# A minibinder against a Pooideae pectinesterase inhibitor domain

The target was a pectinesterase inhibitor domain-containing protein from Pooideae.

Target sequence: MAAAIQQQQQHMSLLLLTFLLAASTAAARPSYVIKSTCVVITNATVGTPYRYCVRTLSADPAAAPATDARGLAIAAAKLTATNVSSTLHLLNLLVDALQNCIVTYQFMQGDVAGALDDLSAGRLDVASPKLKSASFQPDFCELAMMESDTNKDPVSEENNANQLVSGMAYNIAELVANRRPPPPR

Starting binder sequence: GLRVELRGKDLIIYLDGEEYVIRDLKDGRQFFGWDDPRKRKVAVYADREPDKVKVRIKVGDEKFKATLPRQ

A model of the two together, with the target as the first chain:
Amino acid sequence: MAAAIQQQQQHMSLLLLTFLLAASTAAARPSYVIKSTCVVITNATVGTPYRYCVRTLSADPAAAPATDARGLAIAAAKLTATNVSSTLHLLNLLVDALQNCIVTYQFMQGDVAGALDDLSAGRLDVASPKLKSASFQPDFCELAMMESDTNKDPVSEENNANQLVSGMAYNIAELVANRRPPPPR
Amino acid sequence: GLRVELRGKDLIIYLDGEEYVIRDLKDGRQFFGWDDPRKRKVAVYADREPDKVKVRIKVGDEKFKATLPRQ
């Protein structure tokens, strides 16, 4: 009687395992090696949540063929290496974008300094093109920041403020230099 | 809204019923606008590769990326 019940439970367990494998042909599933290893490390250590351990290794193709904890350690290390490489790439893109922004603001600084000298000397027609050029430098910083895949710009508010104030300076200089027509009556 | 195309050497930007033309698109930074103060300013950064052109565009406050077909 006990042997017949055990055989029926093994048959049902095999059918459930076969069904799960067929239902997820391209999807990751927890293996018993993964679950067993994740239980052990959760009981023995802190800092690795069981759910994180199982989900992460089950989603990783390199962990799927692992037959022991050593194979899982290799898979986890490979996943770590991939994540490190991806993070370094992102960090380098952000550094490059910030360096380009520094260059644009150095150009803007020169444009504004030159325009101030010209305005102080009454050379409004010489100052005006410098102010126009300055007003685009924050825009080029924003375009450089788009190079990162995050679409994040840590100086977005500063860029907008700087293009507005320099654009205003340009428009005022143009008004005086070119004697715009009077406003409508 | 946004539609972008290359017409020969020129970049054509259609946005909100308006047309912006960047003549003779070059590698790097170009800006256009403020010759007509009623139109929005346009800044373009172009990366010209052998088989495609990647552009980053700012029209007024709006920012866009586009990849354009081979030449």

All structures and binding outcomes here were computed predictions, with no experimental measurements behind them.

## The aromatic patch at target F136 and F140

Candidate 1 made the edits R29Q, K41E, Y45F and I57L in the starting binder, the first parent sequence. Binder R29 had rested on target F140, while Y45 and I57 grazed target L143. Binder K41 had paired with target D139, lain against F136, and hydrogen-bonded to Q163 and the S135 backbone. The predicted call for these edits: binding was down, and the parent stayed. No reliable pose emerged, although placing a carboxylate near target D139 was a plausible liability.

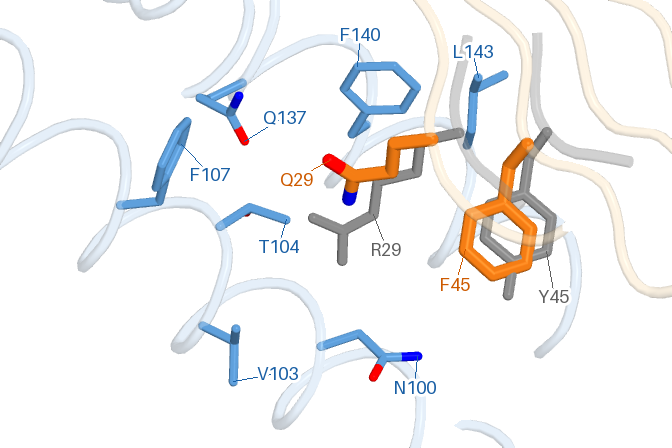
R29Q and Y45F near target F140 and L143, with old side chains gray, new ones orange and target residues blue. Here and below, any dashes link polar atoms that lie close in one sampled model; the text counts only contacts that most of the models share.

Candidate 2 carried F31N alone, replacing a ring that had lain against target F136 and F140. The computed guess was that F31N strengthened binding greatly, and this became the parent sequence. Binder N31 kept the F140 contact and the pose shifted: binder Y45 settled onto target L143, and binder R56 hydrogen-bonded to the target A144 backbone. Binder R29 left F140, and binder K65 lost its bond to the target M146 backbone. The polar side chain may have favored a better seating of the whole sheet.

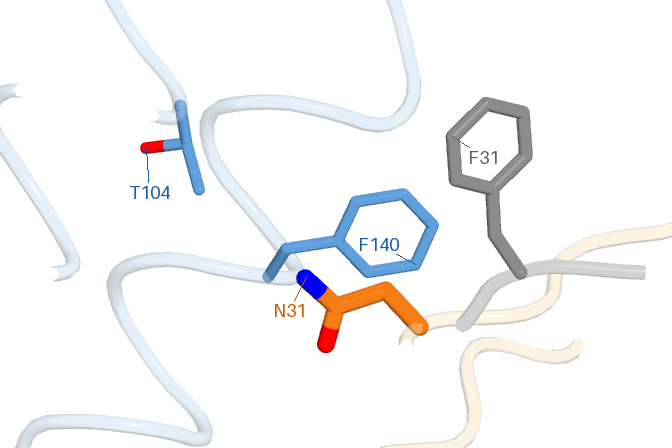
F31N beside target T104 and F140, with the old binder laid onto the new pose.

## The stretch from target E142 to M146

Candidate 3 combined Y45E, I57L and K63G. Binder Y45 had covered target L143 and A144, I57 had grazed L143, and binder K63 had lain along target E142 and M146, forming a salt bridge with the former. As far as predicted binding went, the set was detrimental and was dropped. Binder E45 retained only L143, and G63 merely brushed M146. Lost packing and the missing charge pair probably both mattered.

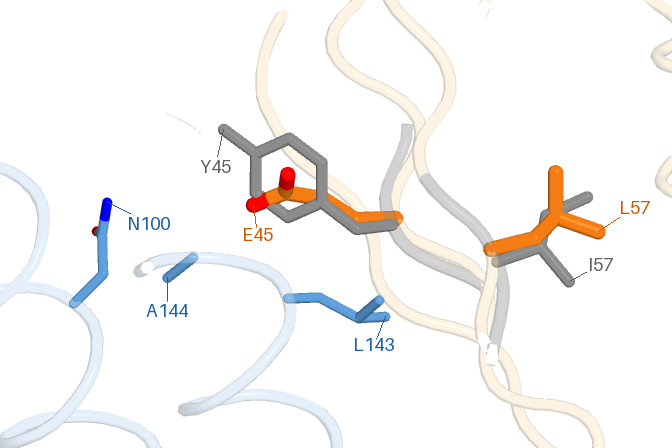
Y45E and I57L with target N100, L143 and A144.

Candidate 4 brought F32L, K54R, K63E and F64M. Binder K54 and K63 had formed salt bridges with target E147 and E142, respectively, while F32 and F64 skimmed target F140 and M146. When these edits entered the parent sequence, modelled binding was weakened, so they were discarded. Binder R54 kept its bridge, but E63 now faced the like charge of target E142, and binder K58 lost its own bridge to that glutamate. Repulsion seemed the likeliest cause, though it was not isolated.

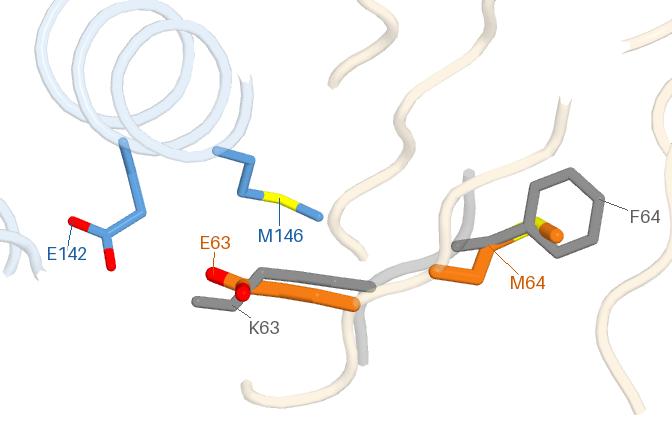
K63E and F64M with target E142 and M146.

## The helical face from target K132 to E147

Candidate 5 introduced R7D, K41R, D47H and R56Y. Binder R7 and D47 had lacked steady contacts, and K41 had occupied the site around target D139. Binder R56 had stretched across target L143, M146 and E147, with backbone hydrogen bonds and a bridge to E147. These edits versus the parent sequence: predicted stronger, and all were carried forward.

Binder Y56 covered the same residues without the arginine's polar bonds, and R41 added a bond to the target S135 side chain. Binder H47 and Y45 both packed against target E147 and hydrogen-bonded to it. Enclosing that glutamate may have outweighed its new proximity to the acidic binder E49, but no single edit could be credited.

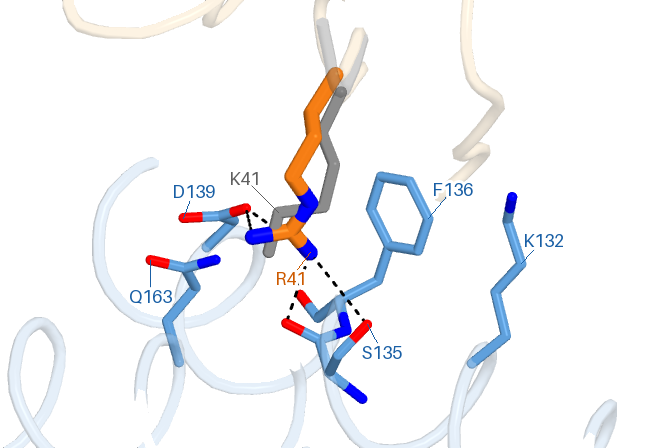
K41R among target K132, S135, F136, D139 and Q163.

Candidate 6 carried R29D, R41S, V42A and K54L. Binder R29 had hovered near target D96, N100 and E147, and V42 near target F136, while binder R41 and K54 had paired with target D139 and E147. The modelled call: binding was far down, and the parent stayed. The complex could not be placed with confidence, leaving no contacts to interpret. Removing so much positive charge and adding an acid may have suited this acidic surface poorly.

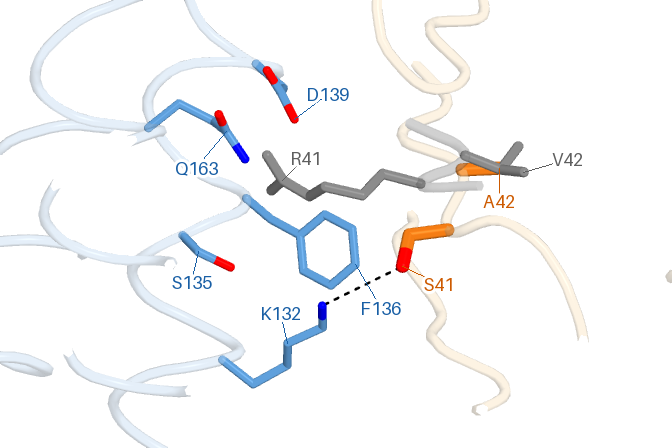
R41S and V42A with target S135, F136, D139 and Q163.

Candidate 7 made the single edit N31Y, where the asparagine had rested on target F140. The computed guess was that N31Y left binding about unchanged, so N31 remained. The tyrosine reached target T104 as well as F140, while binder D35 traded a salt bridge with target K132 for contact with F136. Since a large ring was tolerated, the earlier gain from F31N perhaps reflected polarity more than size.

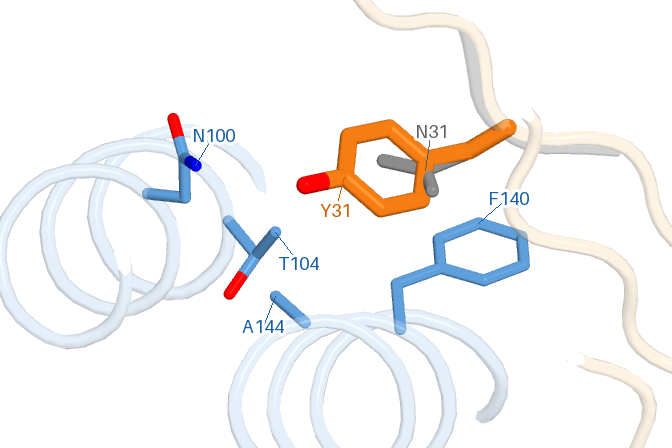
N31Y with target N100, T104, F140 and A144.

Candidate 8 combined R29N, R41N and A43S. Binder R29 had made only glancing contacts, R41 had engaged target S135, F136, D139 and Q163, and binder A43 had sat against target F136 and F140. For predicted binding, the set was neutral and was not kept. In a shifted pose, binder N41 hydrogen-bonded to target K132 and S135, and binder S43 to target D139. These bonds may have compensated for the lost salt bridge.

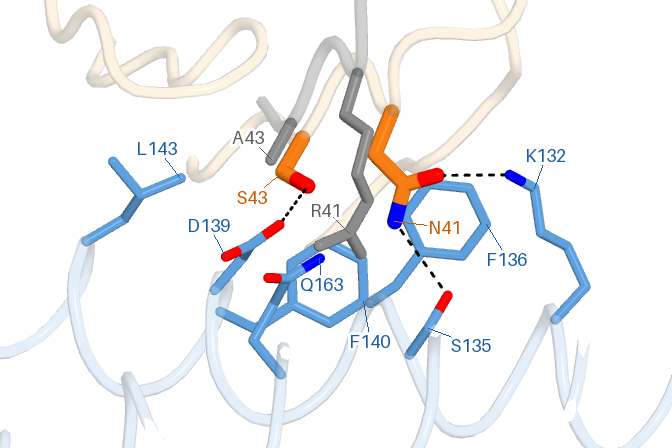
R41N and A43S with target K132, S135, F136, D139 and F140.

Candidate 9 brought R29K, R41K and A46V. Binder R29 had skimmed target D96, N100 and E147, R41 had bridged to target D139, and A46 had no stable partner. When the edits were introduced, computed binding was improved, making this the parent sequence. Binder K41 held target D139, F136 and the S135 backbone, and hydrogen-bonded to Q163. Binder K29 stayed peripheral and V46 made no steady contact, so the contacts did not clearly explain the gain.

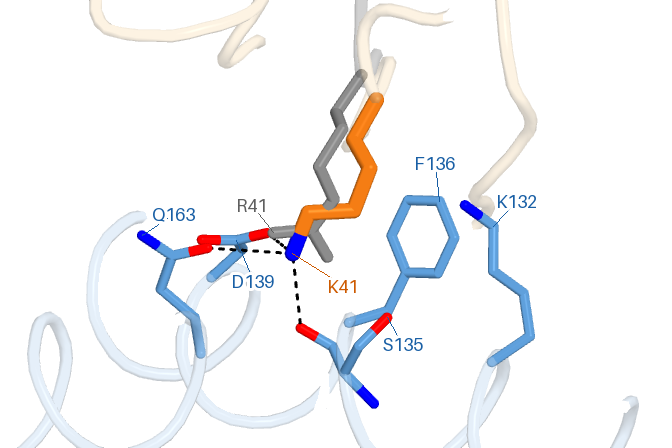
R41K among target K132, S135, F136, D139 and Q163.

Candidate 10 carried F64Y, at a binder residue that had only brushed target M146. F64Y versus the parent sequence: equivalent in the prediction, so F64 stayed. The tyrosine was just as marginal, and its hydroxyl apparently found nothing useful on the target.

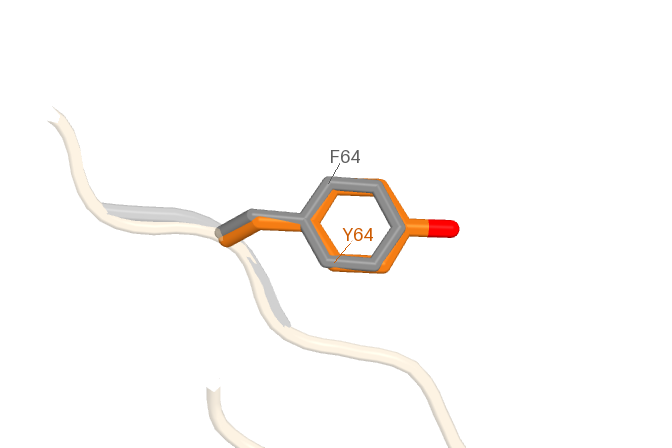
F64Y, with no target residue close enough to be drawn.

## The surface around target L143, M146 and E147

Candidate 11 combined N31T, K54T and Y56K. Binder N31 had touched target F140, K54 had paired with target E147, and Y56 had covered target L143, M146 and E147. The predicted call: binding was sharply down, and the edits were dropped. Binder T31 kept F140, T54 lost steady contact, and K56 bonded to the backbone of target L143 and M146. Binder Y45 and H47 also lost their bonds to E147, suggesting that the grip around this glutamate had come apart.

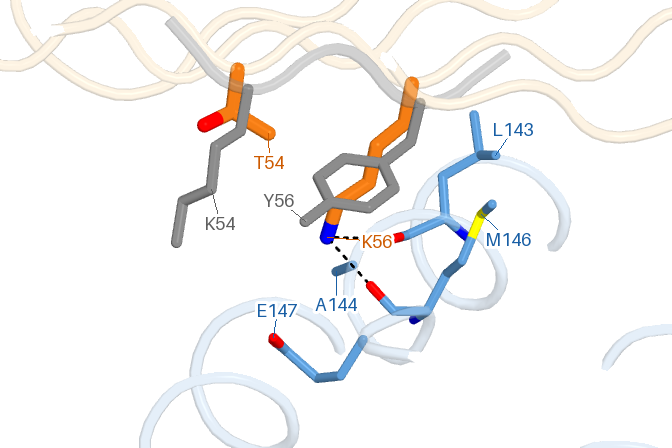
Y56K and K54T with target L143, A144, M146 and E147.

Candidate 12 introduced F32Y, Y56S and I57P. Binder F32 and I57 had grazed target F140 and L143, while Y56 had spanned target L143, M146 and E147. The modelled guess was that the set weakened binding greatly, and the parent stayed. Binder S56 reached only L143, and binder K58 no longer lay against target E142. Serine probably covered too little surface, and proline, which lacks a backbone NH, may have disturbed the strand.

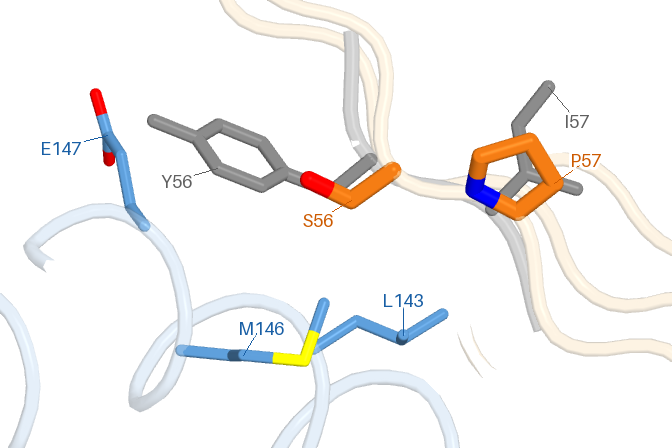
Y56S and I57P with target L143, M146 and E147.

Candidate 13 carried K41H, Y56K and K63Y. The outgoing lysines had paired with target D139 and E142, and the tyrosine had covered the patch around target L143. As far as computed binding went, the set was strongly detrimental and was discarded. Binder H41 and Y63 offered hydrogen bonds in place of salt bridges, while K56 still lay across the patch. Packing by binder A43, K58 and K65 also changed, with F136, E142 and M146 each losing a partner. Weaker charge pairing plausibly compounded the loss of the ring at 56.

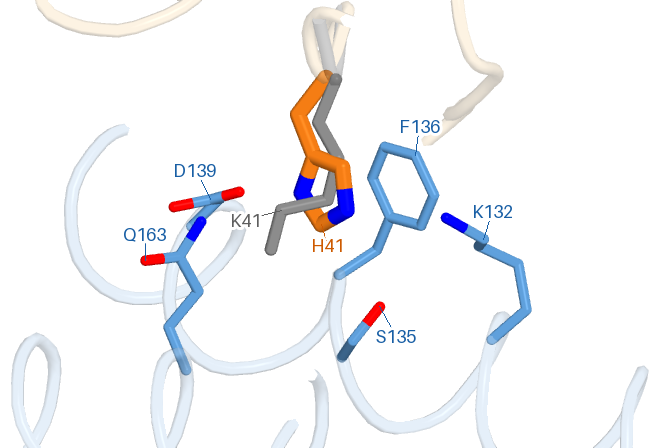
K41H among target K132, S135, F136, D139 and Q163.

Candidate 14 brought K29A, V42A, Y45F and Y56D. Binder K29 and V42 had made only light contact, while both tyrosines had pressed on target L143 and E147, with Y45 also hydrogen-bonding to E147. When these edits entered the parent sequence, predicted binding was greatly weakened, so none was kept. Binder F45 preserved the packing without that bond, D56 put a negative charge beside E147, and binder K41 lost target Q163. Exchanging a donor near E147 for a repelling acid was a likely cost.

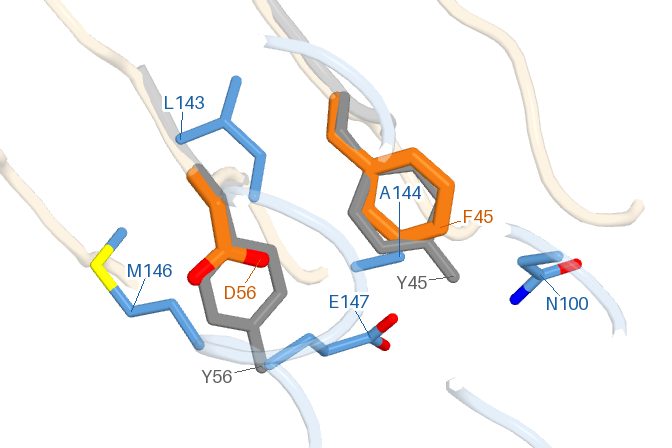
Y45F and Y56D with target N100, L143, A144, M146 and E147.

Candidate 15 combined G33I, W34Y, A43L and Y56K. Binder G33 and W34 had skimmed target F136, A43 had fitted against target F136 and F140, and Y56 had covered target L143, M146 and E147. This set versus the parent sequence: predicted far weaker, and not retained. Binder I33 and L43 both met the target phenylalanines, Y34 made no steady contact, and K56 bridged to E147. However, binder D35 and K41 lost their bridges to target K132 and D139. The added bulk may have levered that end of the interface apart.

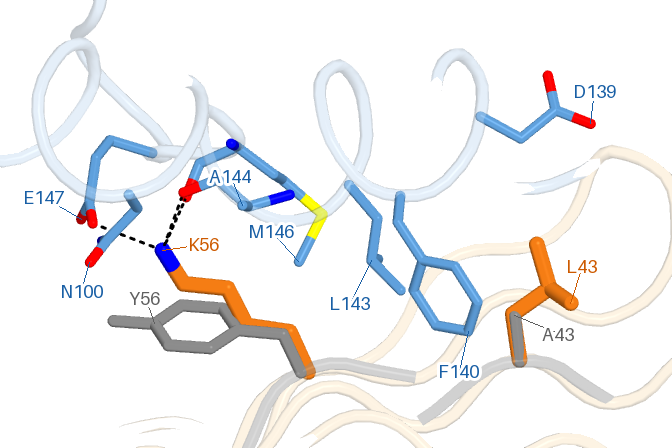
Y56K and A43L near target D139, F140, L143 and E147, with the old binder laid onto the new pose.

Candidate 16 made K54L alone, where the lysine had both lain against target E147 and formed a salt bridge with it. The computed call: binding was flat, and K54 stayed. Leucine kept the packing without the charge. That bridge therefore seemed dispensable, and K54L alone was unlikely to explain the fall in candidate 6.

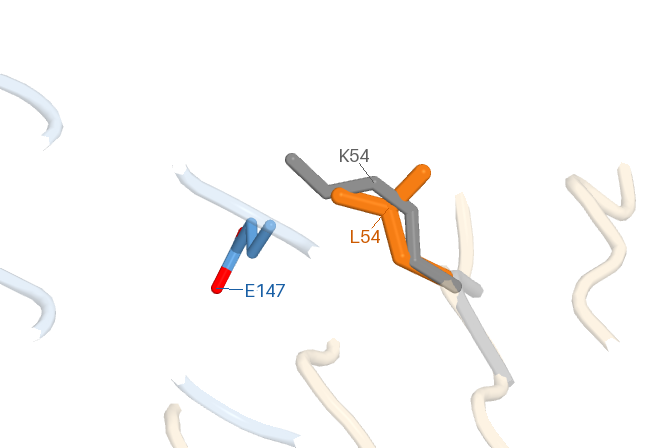
K54L beside target E147.

Candidate 17 carried K65R, at a binder lysine that had rested on target M146. The modelled guess was that K65R left binding essentially unchanged, and it was not adopted. Arginine added a hydrogen bond to the M146 backbone and a salt bridge with target D149, in a loop. These contacts may have repaid little more than the cost of shedding water and ordering a flexible side chain.

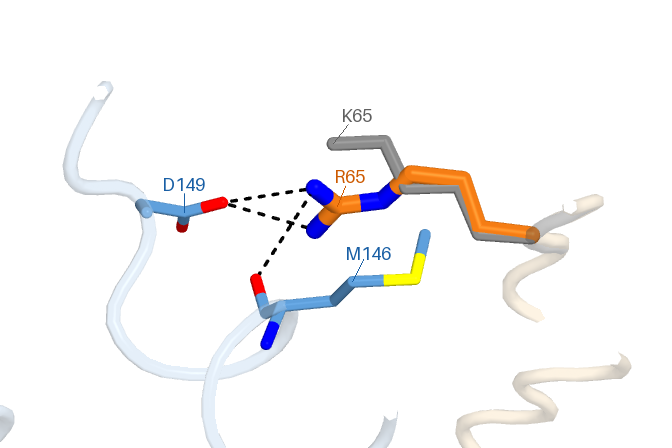
K65R with target M146 and D149.

Candidate 18 made Y56K alone, replacing the ring that had spanned target L143, M146 and E147. For predicted binding, Y56K was detrimental, so Y56 stayed. The lysine bridged to E147 and bonded to the backbone of L143 and M146, yet binder Y45 and H47 lost their hydrogen bonds to E147. The ring thus appeared to support its neighbors' contacts. The larger losses in candidates 11, 13 and 15 suggested that their other edits added harm.

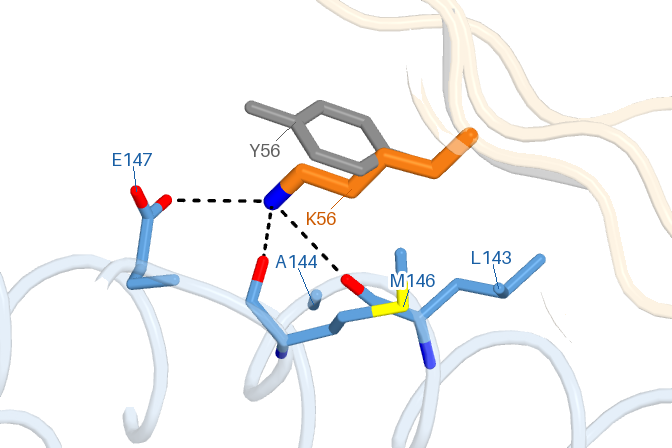
Y56K with target L143, A144, M146 and E147.

## The interface as a whole

Candidate 9 was the best design, with a confidently modelled interface and far better predicted binding than the start. Its net edits were R7D, R29K, F31N, A46V, D47H and R56Y.

Final binder sequence: GLRVELDGKDLIIYLDGEEYVIRDLKDGKQNFGWDDPRKRKVAVYVHREPDKVKVYIKVGDEKFKATLPRQ

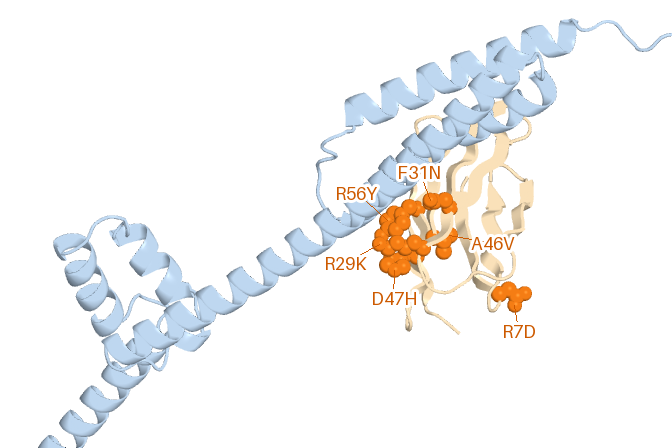
The final complex, with the target pale blue, the binder pale orange and side chains that differ from the start as orange spheres.

The predictions favored tyrosine at binder position 56, lying over target L143, M146 and E147, with binder Y45 and H47 hydrogen-bonding to E147. Against target F140, they favored a side chain with a polar group at binder 31, either asparagine or tyrosine, and a small residue at binder 43. The best design also met target D139 and E142 with lysines at binder 41, 58 and 63, although 58 was never edited and a neutral 41 was tolerated in a set that included S43. Binder positions 54, 64 and 65 accepted leucine, tyrosine and arginine, respectively, without predicted gain.

The clearest things to avoid, on these predictions, were phenylalanine at binder 31 and lysine at 56. Combined edits also argued, less directly, against acids at binder 41, 45, 56 and 63, serine at 56 with proline at 57, and added bulk at 33 and 43.